The surface this binder covered was a mostly helical patch on a STAS domain-containing protein from Pseudomonadota. Leucines, alanines and a tyrosine lay along its helices, interspersed with arginines and aspartates, and a loop contributed a phenylalanine.

Here is the target: MSQDAPRSWRPTTQLTFETAGEMRDAARRAVAEGARRIDLSEVPQADSAGLALLLDVCREAKRQKQSIDIVGLPDGLTSLADLYGVSDLLPLADSASA

The binder was an antibody Fv, and it began as: VH: DVQLQESGPSLVKPSQTLSLTCSVTGDSITSNWWSWIRKFPGNRLEYMGYVDSNGSTVYNPSLKSRISITRDTSKNQYYLDLNSVTTEDTATYYCANFSGAYWGQGTLVTVSA VL: DIVLTQSPATLSVTPGNSVSLSCRASQSVFDLLHWYQQKSHESPRLLIKAASELLSGIPSRFSGSGSGTDFTLSINSVETEDFGMYFCQQAILDIATFGGGTKLEIK

Predicted complex (target, then binder):
């Protein structure tokens, strides 16, 4: 099938309080440079700071009128987003839709 | 339609264990994460800890050696035990869900000889 | 630990006027900052989640703004039912912390 998926930012490092600042900057830079997908399928660990990071990046992308989606959201972040009632602020997509 | 209600003693003596119950109606105890929060005289709020949907707990480090949060899924209740209390534990104690969308009415617990 | 500093400690206002309440975090909490109201003899009430998301049933005169370390709760045209305590809360860590509160009182 097609060899060109949407440009993706795909971190392999944890999305946690310890890494959130650096990862936020990397994600924002990738989106500014044309990434349209945040692929979290290789993220080993995430916490509430990871959720906060994703919200920040998505809101900034919207302010910049950039279209992005998120694939591979860790189950822990899905649960946190549901508990806070912010799931609709995350543009989640099926990873099979390339 | 989710309601929380604290119950337990209003007076506890120093060195004893403060034990409170939160009764939950309108939701299953296993469908949410549940917290204890207290408000000291002077309006300072302190987050004490929570129990998640799997029964795992996270505690405020300042209370870690003294606090226990447990639940009974058959009664749809969760509990706070705070050991070795002092007068500085005098506060209004609240149960709440994790996100802070639902709170009990609060119960004042006084620690006094 | 993340310290949240609210200012002013007390804010006196005539009903009908607008106010802004400040919450500053000692380090970034990104957008994961919540606002609560607590009136006398009541439990805290969540007003705003994630810095700017108004909960269902909260009057539209309430709004939140900010990200990172500097956050504002705004009340346009304060009504008599709005007087009470207001607390911010960070939720970026497993154990939340609260600000010291702002008391909104009638002038």
């Amino acid at each position: 099938m097609s060899q060109d998926a949407p440009r993706s930012w795909r971190p392999t490092t944890q999305l946690t309080f310890e890494t959130a600042g650096e990862m936020r900057d990397a994600a924002r830079r990738a989106v500014a440079e044309g990434a349209r997908r945040i692929d979290l399928s290789e993220v080993p660990q995430a916490d509430s700071a990871g959720l906060a990071l994703l919200l920040d990046v998505c809101r900034e992308a919207k302010r910049q009128k950039q279209s992005i989606d998120i694939v591979g959201l860790p189950d822990g972040l899905t649960s946190l987003a549901d508990l806070y009632g912010v799931s609709d602020l995350l543009p989640l997509a099926d990873s099979a839709s390339a | 339609d989710v309601q929380l209600q604290e119950s337990g003693p209003s007076l506890v003596k120093p060195s004893q264990t403060l034990s409170l119950t939160c009764s939950v109606t309108g939701d299953s105890i296993t469908s949410n994460w549940w917290s204890w929060i207290r408000k000291f005289p002077g309006n300072r709020l302190e987050y004490m800890g929570y129990v998640d949907s799997n029964g795992s707990t996270v505690y405020n480090p300042s209370l870690k050696s003294r606090i226990s949060i447990t639940r009974d899924t058959s009664k749809n209740q969760y509990y706070l035990d705070l050991n070795s209390v002092t007068t500085e534990d005098t506060a209004t104690y609240y149960c709440a869900n994790f996100s802070g969308a639902y709170w009990g009415q609060g119960t004042l617990v006084t620690v006094s000889a | 630990d993340i310290v949240l500093t609210q200012s002013p400690a007390t804010l006196s206002v005539t009903p009908g006027n607008s106010v802004s309440l400040s919450c500053r975090a000692s380090q970034s909490v990104f957008d994961l900052l919540h606002w609560y109201q607590q009136k006398s003899h009541e439990s805290p009430r969540l007003l705003i989640k994630a810095a700017s998301e108004l909960l269902s049933g909260i009057p539209s005169r309430f709004s939140g703004s900010g990200s990172g370390t500097d956050f504002t709760l705004s009340i346009n045209s304060v009504e008599t039912e709005d007087f009470g305590m207001y607390f911010c809360q960070q939720a970026i860590l497993d154990i939340a912390t609260f600000g010291g509160g702002t008391k909104l009182e009638i002038k």

Every structure here was predicted, and each effect on binding was a computational judgment of the modelled interface, with nothing measured. I'll mark binder residues HC for heavy chain or LC for light chain, so any unmarked residue belongs to the target. Numbering runs sequentially along each chain.

The first trial was LC Lys49Val/Ser52Glu/Ile92Gln, and predicted binding was far weaker. LC Lys49 had hydrogen-bonded to the backbone of Tyr84 and Gly85, while LC Ser52 only grazed Arg59. LC Ile92 had rested against Phe17, Ala49 and Ala52. The variant could not be placed reliably. Losing the lysine's amine or putting an amide on a nonpolar patch could each have been costly, but their effects were not separated.

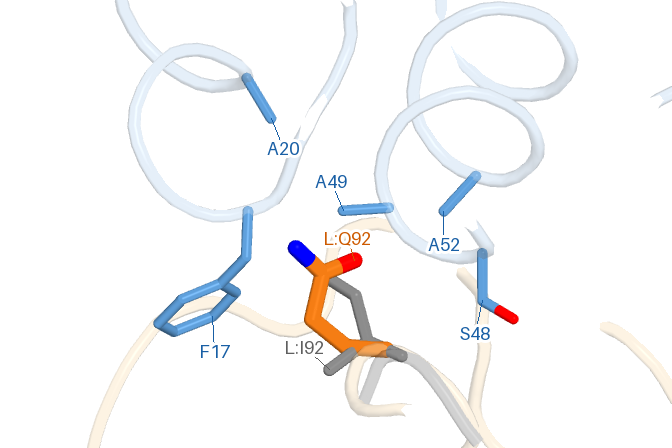
LC Ile92Gln is overlaid on the earlier pose near Phe17, Ala49 and Ala52, with the old side chain gray, the new one orange and target residues blue. These views use one predicted model apiece and draw its polar contacts as dashes; the text counts only contacts that most of the models share.

In the second trial, HC Trp33Leu made the modelled interaction much weaker. The tryptophan, in CDR-H1, had lain against Leu80 and Leu83, and with leucine no convincing pose emerged. Being hydrophobic was apparently not enough here, and a flat ring may have mattered.

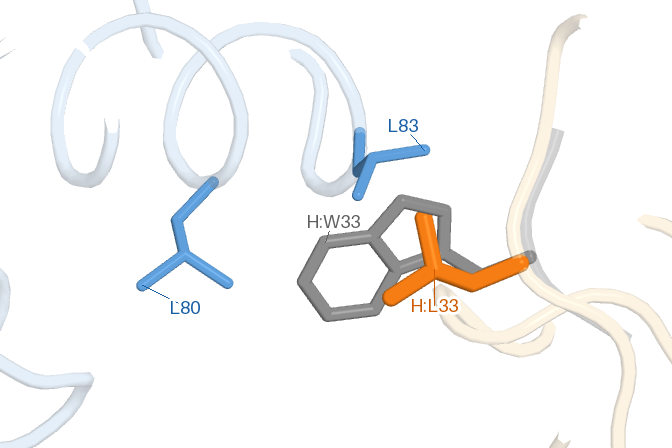
HC Trp33Leu is overlaid on the earlier pose beside target Leu80 and Leu83.

Next, HC Phe98Glu was predicted to impair binding. This CDR-H3 phenylalanine had touched Leu80, Leu83 and Tyr84. The glutamate instead formed salt bridges with Arg59 and Arg63, with the antibody sitting in a different pose. The new charge pairs presumably did not repay the loss of the original arrangement.

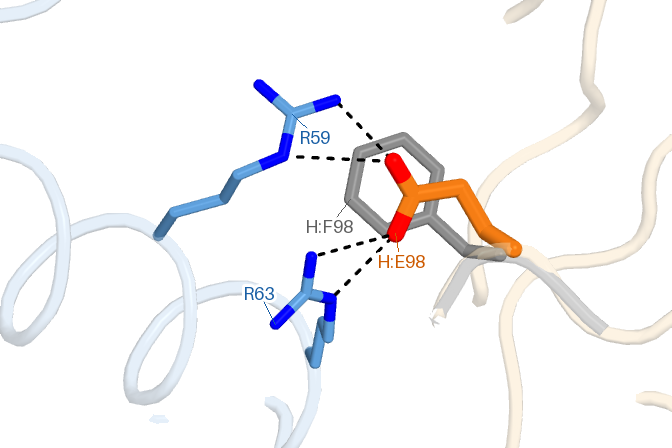
HC Phe98Glu appears with target Arg59 and Arg63, the old binder laid onto the new pose.

The fourth trial combined LC Phe30Ile/Lys49Ala/Ala50Phe, and predicted affinity fell steeply. LC Phe30, in CDR-L1, had spread across Ala20, Arg24, Ala52, Leu53 and Asp56. LC Ala50, in CDR-L2, had hydrogen-bonded through its backbone to Arg59. The variant, which had no dependable pose, lost a broad ring and the lysine's hydrogen bonds while gaining bulk in CDR-L2. Any of these could have contributed.

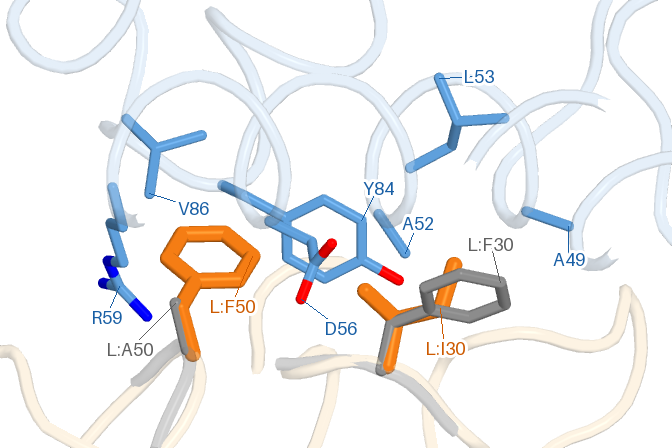
LC Phe30Ile/Ala50Phe is overlaid on the earlier pose near target Ala52, Asp56, Arg59 and Tyr84.

LC Ala50Gln/Glu53Asp/Ala91Gly was expected to hurt badly. LC Glu53 had formed a salt bridge with Arg59 and touched Leu89, and LC Ala91 had met Tyr84. Aspartate keeps the charge with less reach, glycine gives up a methyl group, and glutamine needs more room than alanine. The complex was too uncertain to show which mattered.

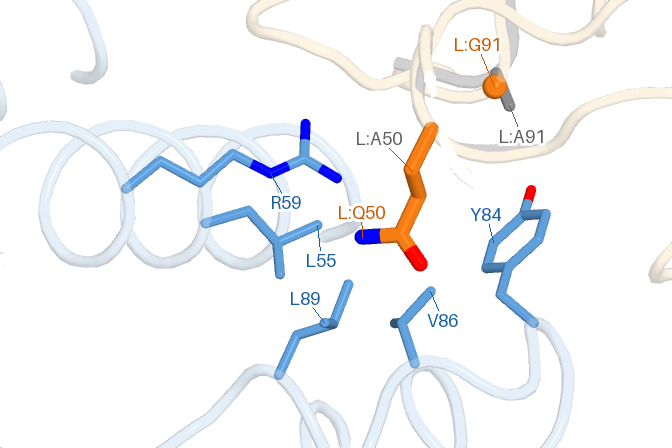
LC Ala50Gln/Ala91Gly is overlaid on the earlier pose near target Leu55, Arg59 and Tyr84.

The sixth trial took LC Ala50Trp alone, and the modelled interaction became far weaker. No reliable pose was found. Since the alanine's backbone had been close enough to bond with Arg59, a reasonable inference is that an indole had no room there.

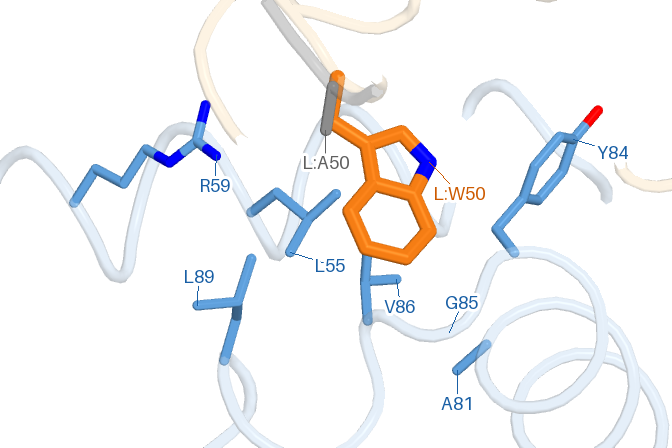
LC Ala50Trp is overlaid on the earlier pose among target Leu55, Arg59, Tyr84 and Val86.

The seventh trial, HC Trp33His, was predicted to improve binding, and it replaced the starting design as the current lead. Histidine kept the contact with Leu83 and let go of Leu80, while LC Lys49 stopped leaning on Gly85. Those losses hardly explain a gain. Set beside the leucine result, though, it suggested that a compact, polar ring suited this position.

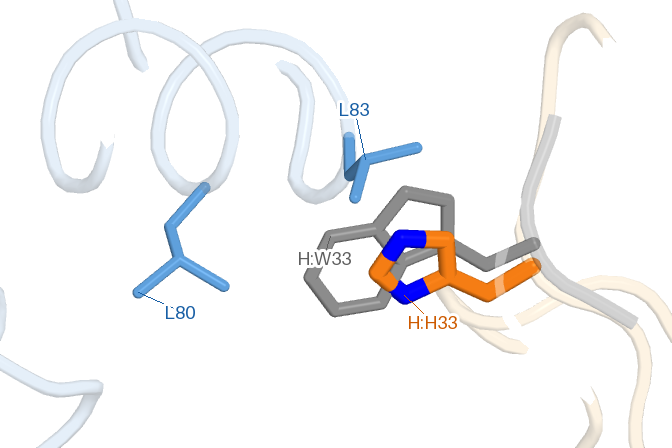
HC Trp33His is shown beside target Leu80 and Leu83.

On that background, LC Asp94Tyr sent predicted affinity sharply down. The aspartate, in CDR-L3, had made no consistent contact with the target, and the variant could not be positioned with confidence, so the contacts offer no explanation. A large ring might have crowded the interface or disturbed the loop.

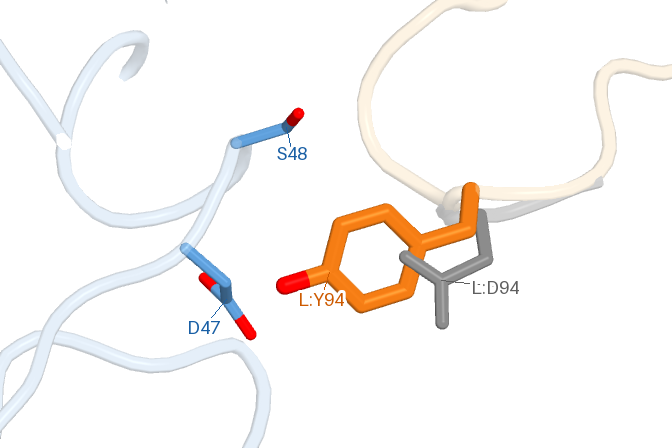
LC Asp94Tyr is overlaid on the earlier pose near target Asp47 and Ser48.

The ninth trial repeated LC Ala50Trp, now alongside HC His33, and predicted binding was again much weaker. The alanine's backbone bond to Arg59 once more gave way to an uncertain pose, so the heavy-chain substitution had apparently made no room for it.

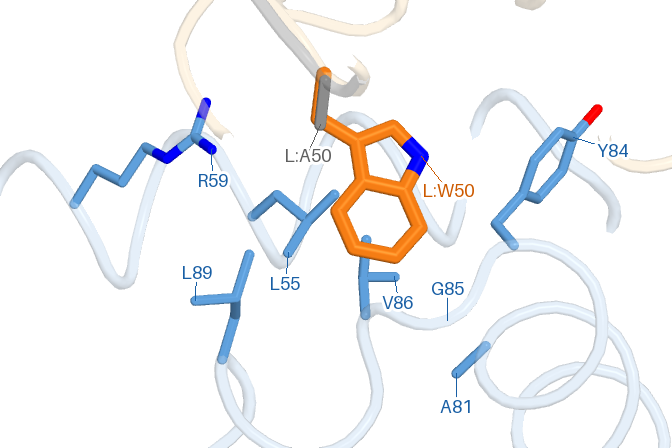
LC Ala50Trp is overlaid on the earlier pose near target Arg59, Val86 and Leu89.

In the tenth trial, HC Asn54Gln/Phe98Lys came with LC Ala51Leu, and the modelled interaction got stronger. All three entered the current lead. HC position 54 had no lasting target contact before or after. HC Lys98 kept the phenylalanine's contact with Leu83, plausibly through its hydrocarbon stem, but not the one with Tyr84. LC Leu51 settled against Arg59, which the alanine had scarcely reached.

The effects spread further. HC His33 gained a hydrogen bond to Asp82, HC Tyr50 met Leu83, and HC Ser99 eased off Tyr84. LC Phe30 traded Arg24 and Asp56 for Phe17. With so much rearranged, no single substitution can take the credit.

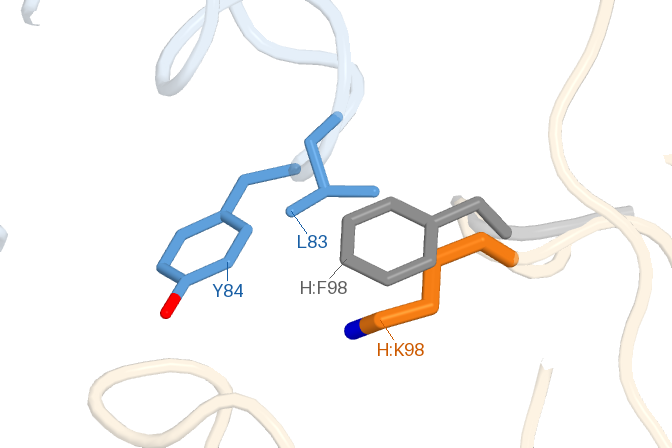
HC Phe98Lys appears with target Leu83 and Tyr84, the old binder laid onto the new pose.

Then came LC Ile92Leu, which was predicted to impair binding severely. Both isomers touched Phe17 and made a backbone hydrogen bond to Ser48, and leucine even added one to Tyr84. However, LC Phe30 lost its contact with Phe17. That seems little for so large an effect, but isoleucine's branching near the backbone may have helped organize this corner.

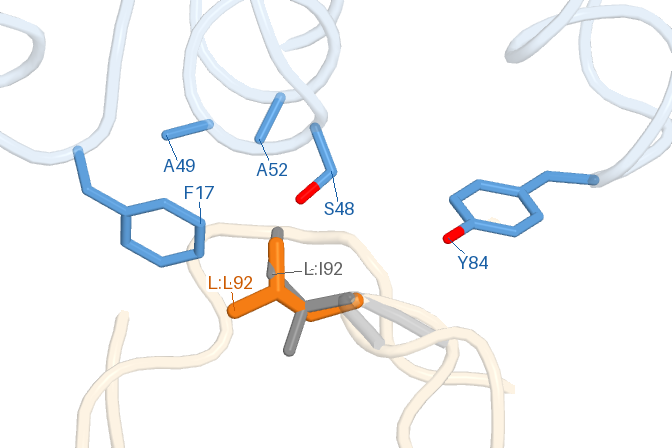
LC Ile92Leu is shown with target Phe17, Ser48 and Tyr84.

With LC Lys49Arg, the twelfth trial, predicted affinity rose, and the arginine joined the current lead. By then this framework lysine was hydrogen-bonding to the Gly85 backbone, pairing with Asp88 and lying against Leu89. Arginine did all the same things, while LC Phe30 lost touch with Ala52. Its broader charged group may have offered better geometry, though the contacts themselves showed no advantage.

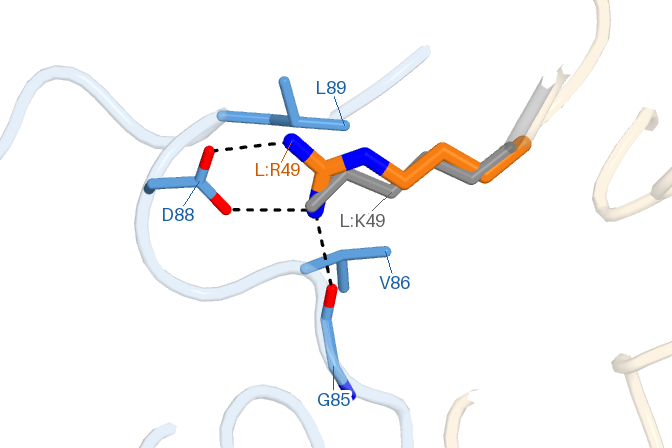
LC Lys49Arg is shown with target Gly85, Asp88 and Leu89.

HC Ser99Tyr followed, and predicted binding was far weaker. The small CDR-H3 serine had only brushed Tyr84 and Gly85, and the tyrosine variant found no credible pose. Light contact probably did not mean there was space for a ring.

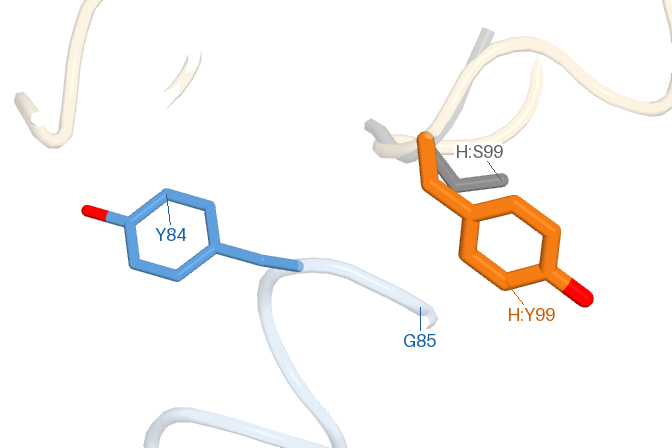
HC Ser99Tyr is shown beside target Tyr84 and Gly85.

The fourteenth trial, LC Ser52Gln, left predicted binding essentially unchanged. Glutamine lay against Arg59, where serine had hardly touched it. The added contact may have been offset by the cost of ordering a flexible side chain, and the current lead kept its serine.

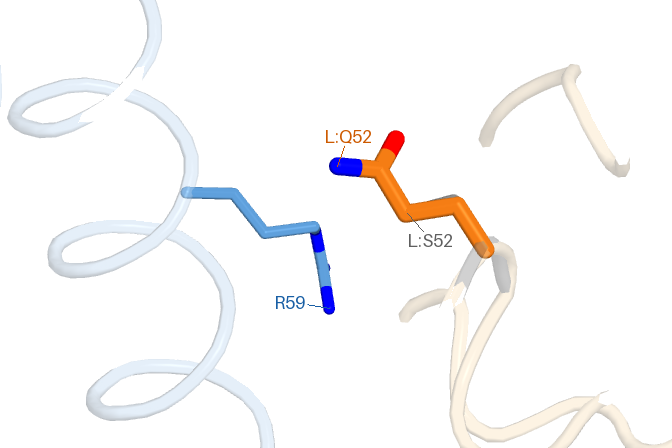
LC Ser52Gln is shown beside target Arg59.

HC His33Trp restored the original residue, and the modelled interaction weakened greatly. Tryptophan regained Leu80 but gave up the hydrogen bond to Asp82, and the pose shifted. Some early contacts returned, including HC Ser99 with Tyr84 and LC Phe30 with Arg24. Meanwhile HC Tyr50 left Leu83, and LC Phe30 left Phe17 and Ala49. Histidine thus seemed to support the seating of both chains.

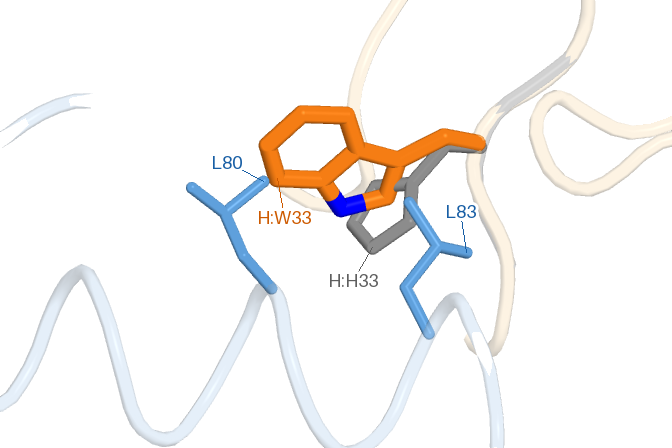
HC His33Trp appears with target Leu80 and Leu83, the old binder laid onto the new pose.

In the sixteenth trial, LC Ile92Ser was expected to hurt considerably. Serine made a backbone hydrogen bond to Tyr84 but lost Phe17 and Ser48. LC Asp94, which by now hydrogen-bonded to Tyr84 through both backbone and side chain, lost those bonds too. Contacts gained by LC Phe30 with Ala52 and LC Asp31 with Arg59 did not compensate. Taken with the leucine result, this pointed to a need for isoleucine's shape as well as its hydrophobicity.

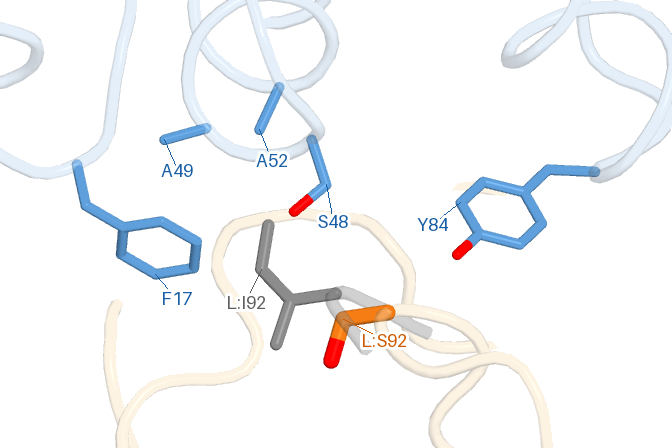
LC Ile92Ser is shown with target Phe17, Ser48 and Tyr84.

Next, LC Ala50Phe on its own made predicted affinity fall a long way. Alanine had still held its backbone bond to Arg59, whereas the variant had no trustworthy placement. Every larger residue tried here, alone or in combination, had fared similarly, which was consistent with a tight space.

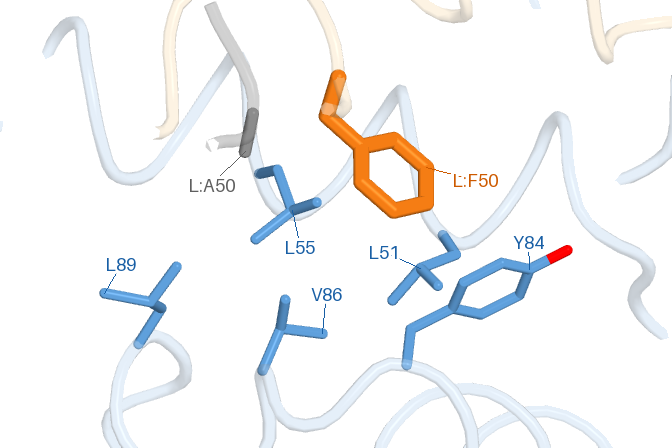
LC Ala50Phe is shown among target Leu55, Tyr84, Val86 and Leu89.

The eighteenth trial was LC Leu32Ile, and predicted binding was much weaker. The CDR-L1 leucine had nestled against Ala52 and Leu55, which isoleucine only skimmed, and LC Asp94 again lost its bonds to Tyr84. Moving the branch toward the backbone probably loosened the fit against the helix and unsettled the neighbouring loop.

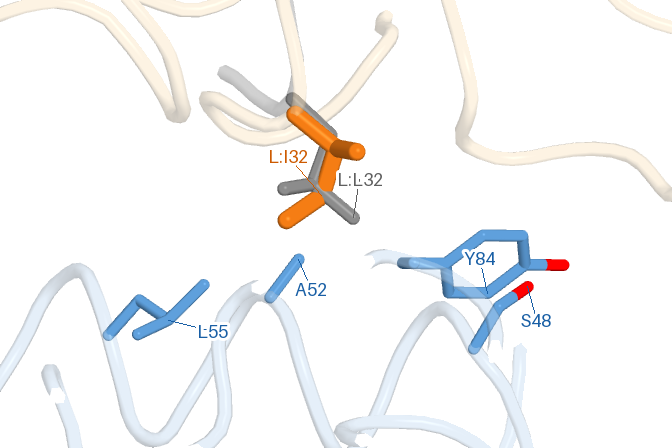
LC Leu32Ile is shown with target Ala52, Leu55 and Tyr84.

The best design overall was therefore the one from the twelfth trial, carrying HC Trp33His/Asn54Gln/Phe98Lys and LC Lys49Arg/Ala51Leu. Its predicted binding was far stronger than that of the starting design, and its interface was modelled with confidence.

Its sequence was: VH: DVQLQESGPSLVKPSQTLSLTCSVTGDSITSNHWSWIRKFPGNRLEYMGYVDSQGSTVYNPSLKSRISITRDTSKNQYYLDLNSVTTEDTATYYCANKSGAYWGQGTLVTVSA VL: DIVLTQSPATLSVTPGNSVSLSCRASQSVFDLLHWYQQKSHESPRLLIRALSELLSGIPSRFSGSGSGTDFTLSINSVETEDFGMYFCQQAILDIATFGGGTKLEIK

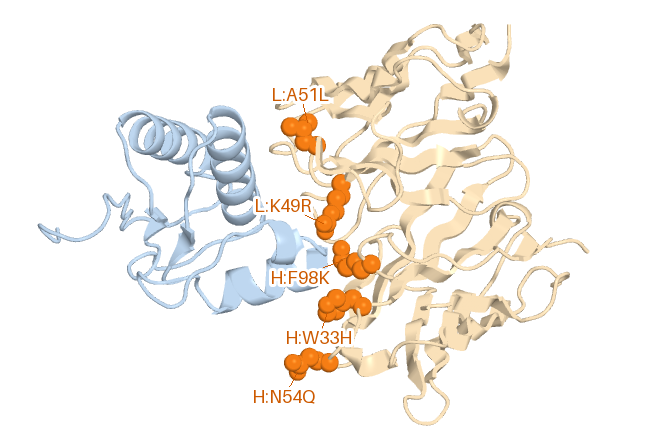
The whole final complex is shown with the target pale blue, the binder pale orange and side chains that differ from the start as orange spheres.

So what did this target want from a binder? Around Asp82 and Leu83, the predictions favored a compact, hydrogen-bonding ring, HC His33, with HC Tyr50 and HC Lys98 also covering the leucine. At Gly85, Asp88 and Leu89 they favored a long, positive side chain, with LC Arg49 preferred to lysine. The nonpolar patch of Phe17, Ala49, Ala52 and Leu55 was served by aromatic LC Phe30 and by the particular shapes of LC Leu32 and LC Ile92. LC Asp94 supplied hydrogen bonds to Tyr84, while Arg59 met the backbone of a small LC Ala50 and the side chain of LC Leu51.

The predictions argued against large rings at LC 50, LC 94 and HC 99, against glutamate at HC 98, and against leucine or tryptophan at HC 33. At LC 32 and LC 92, even exchanging leucine and isoleucine was expected to cost a great deal of affinity.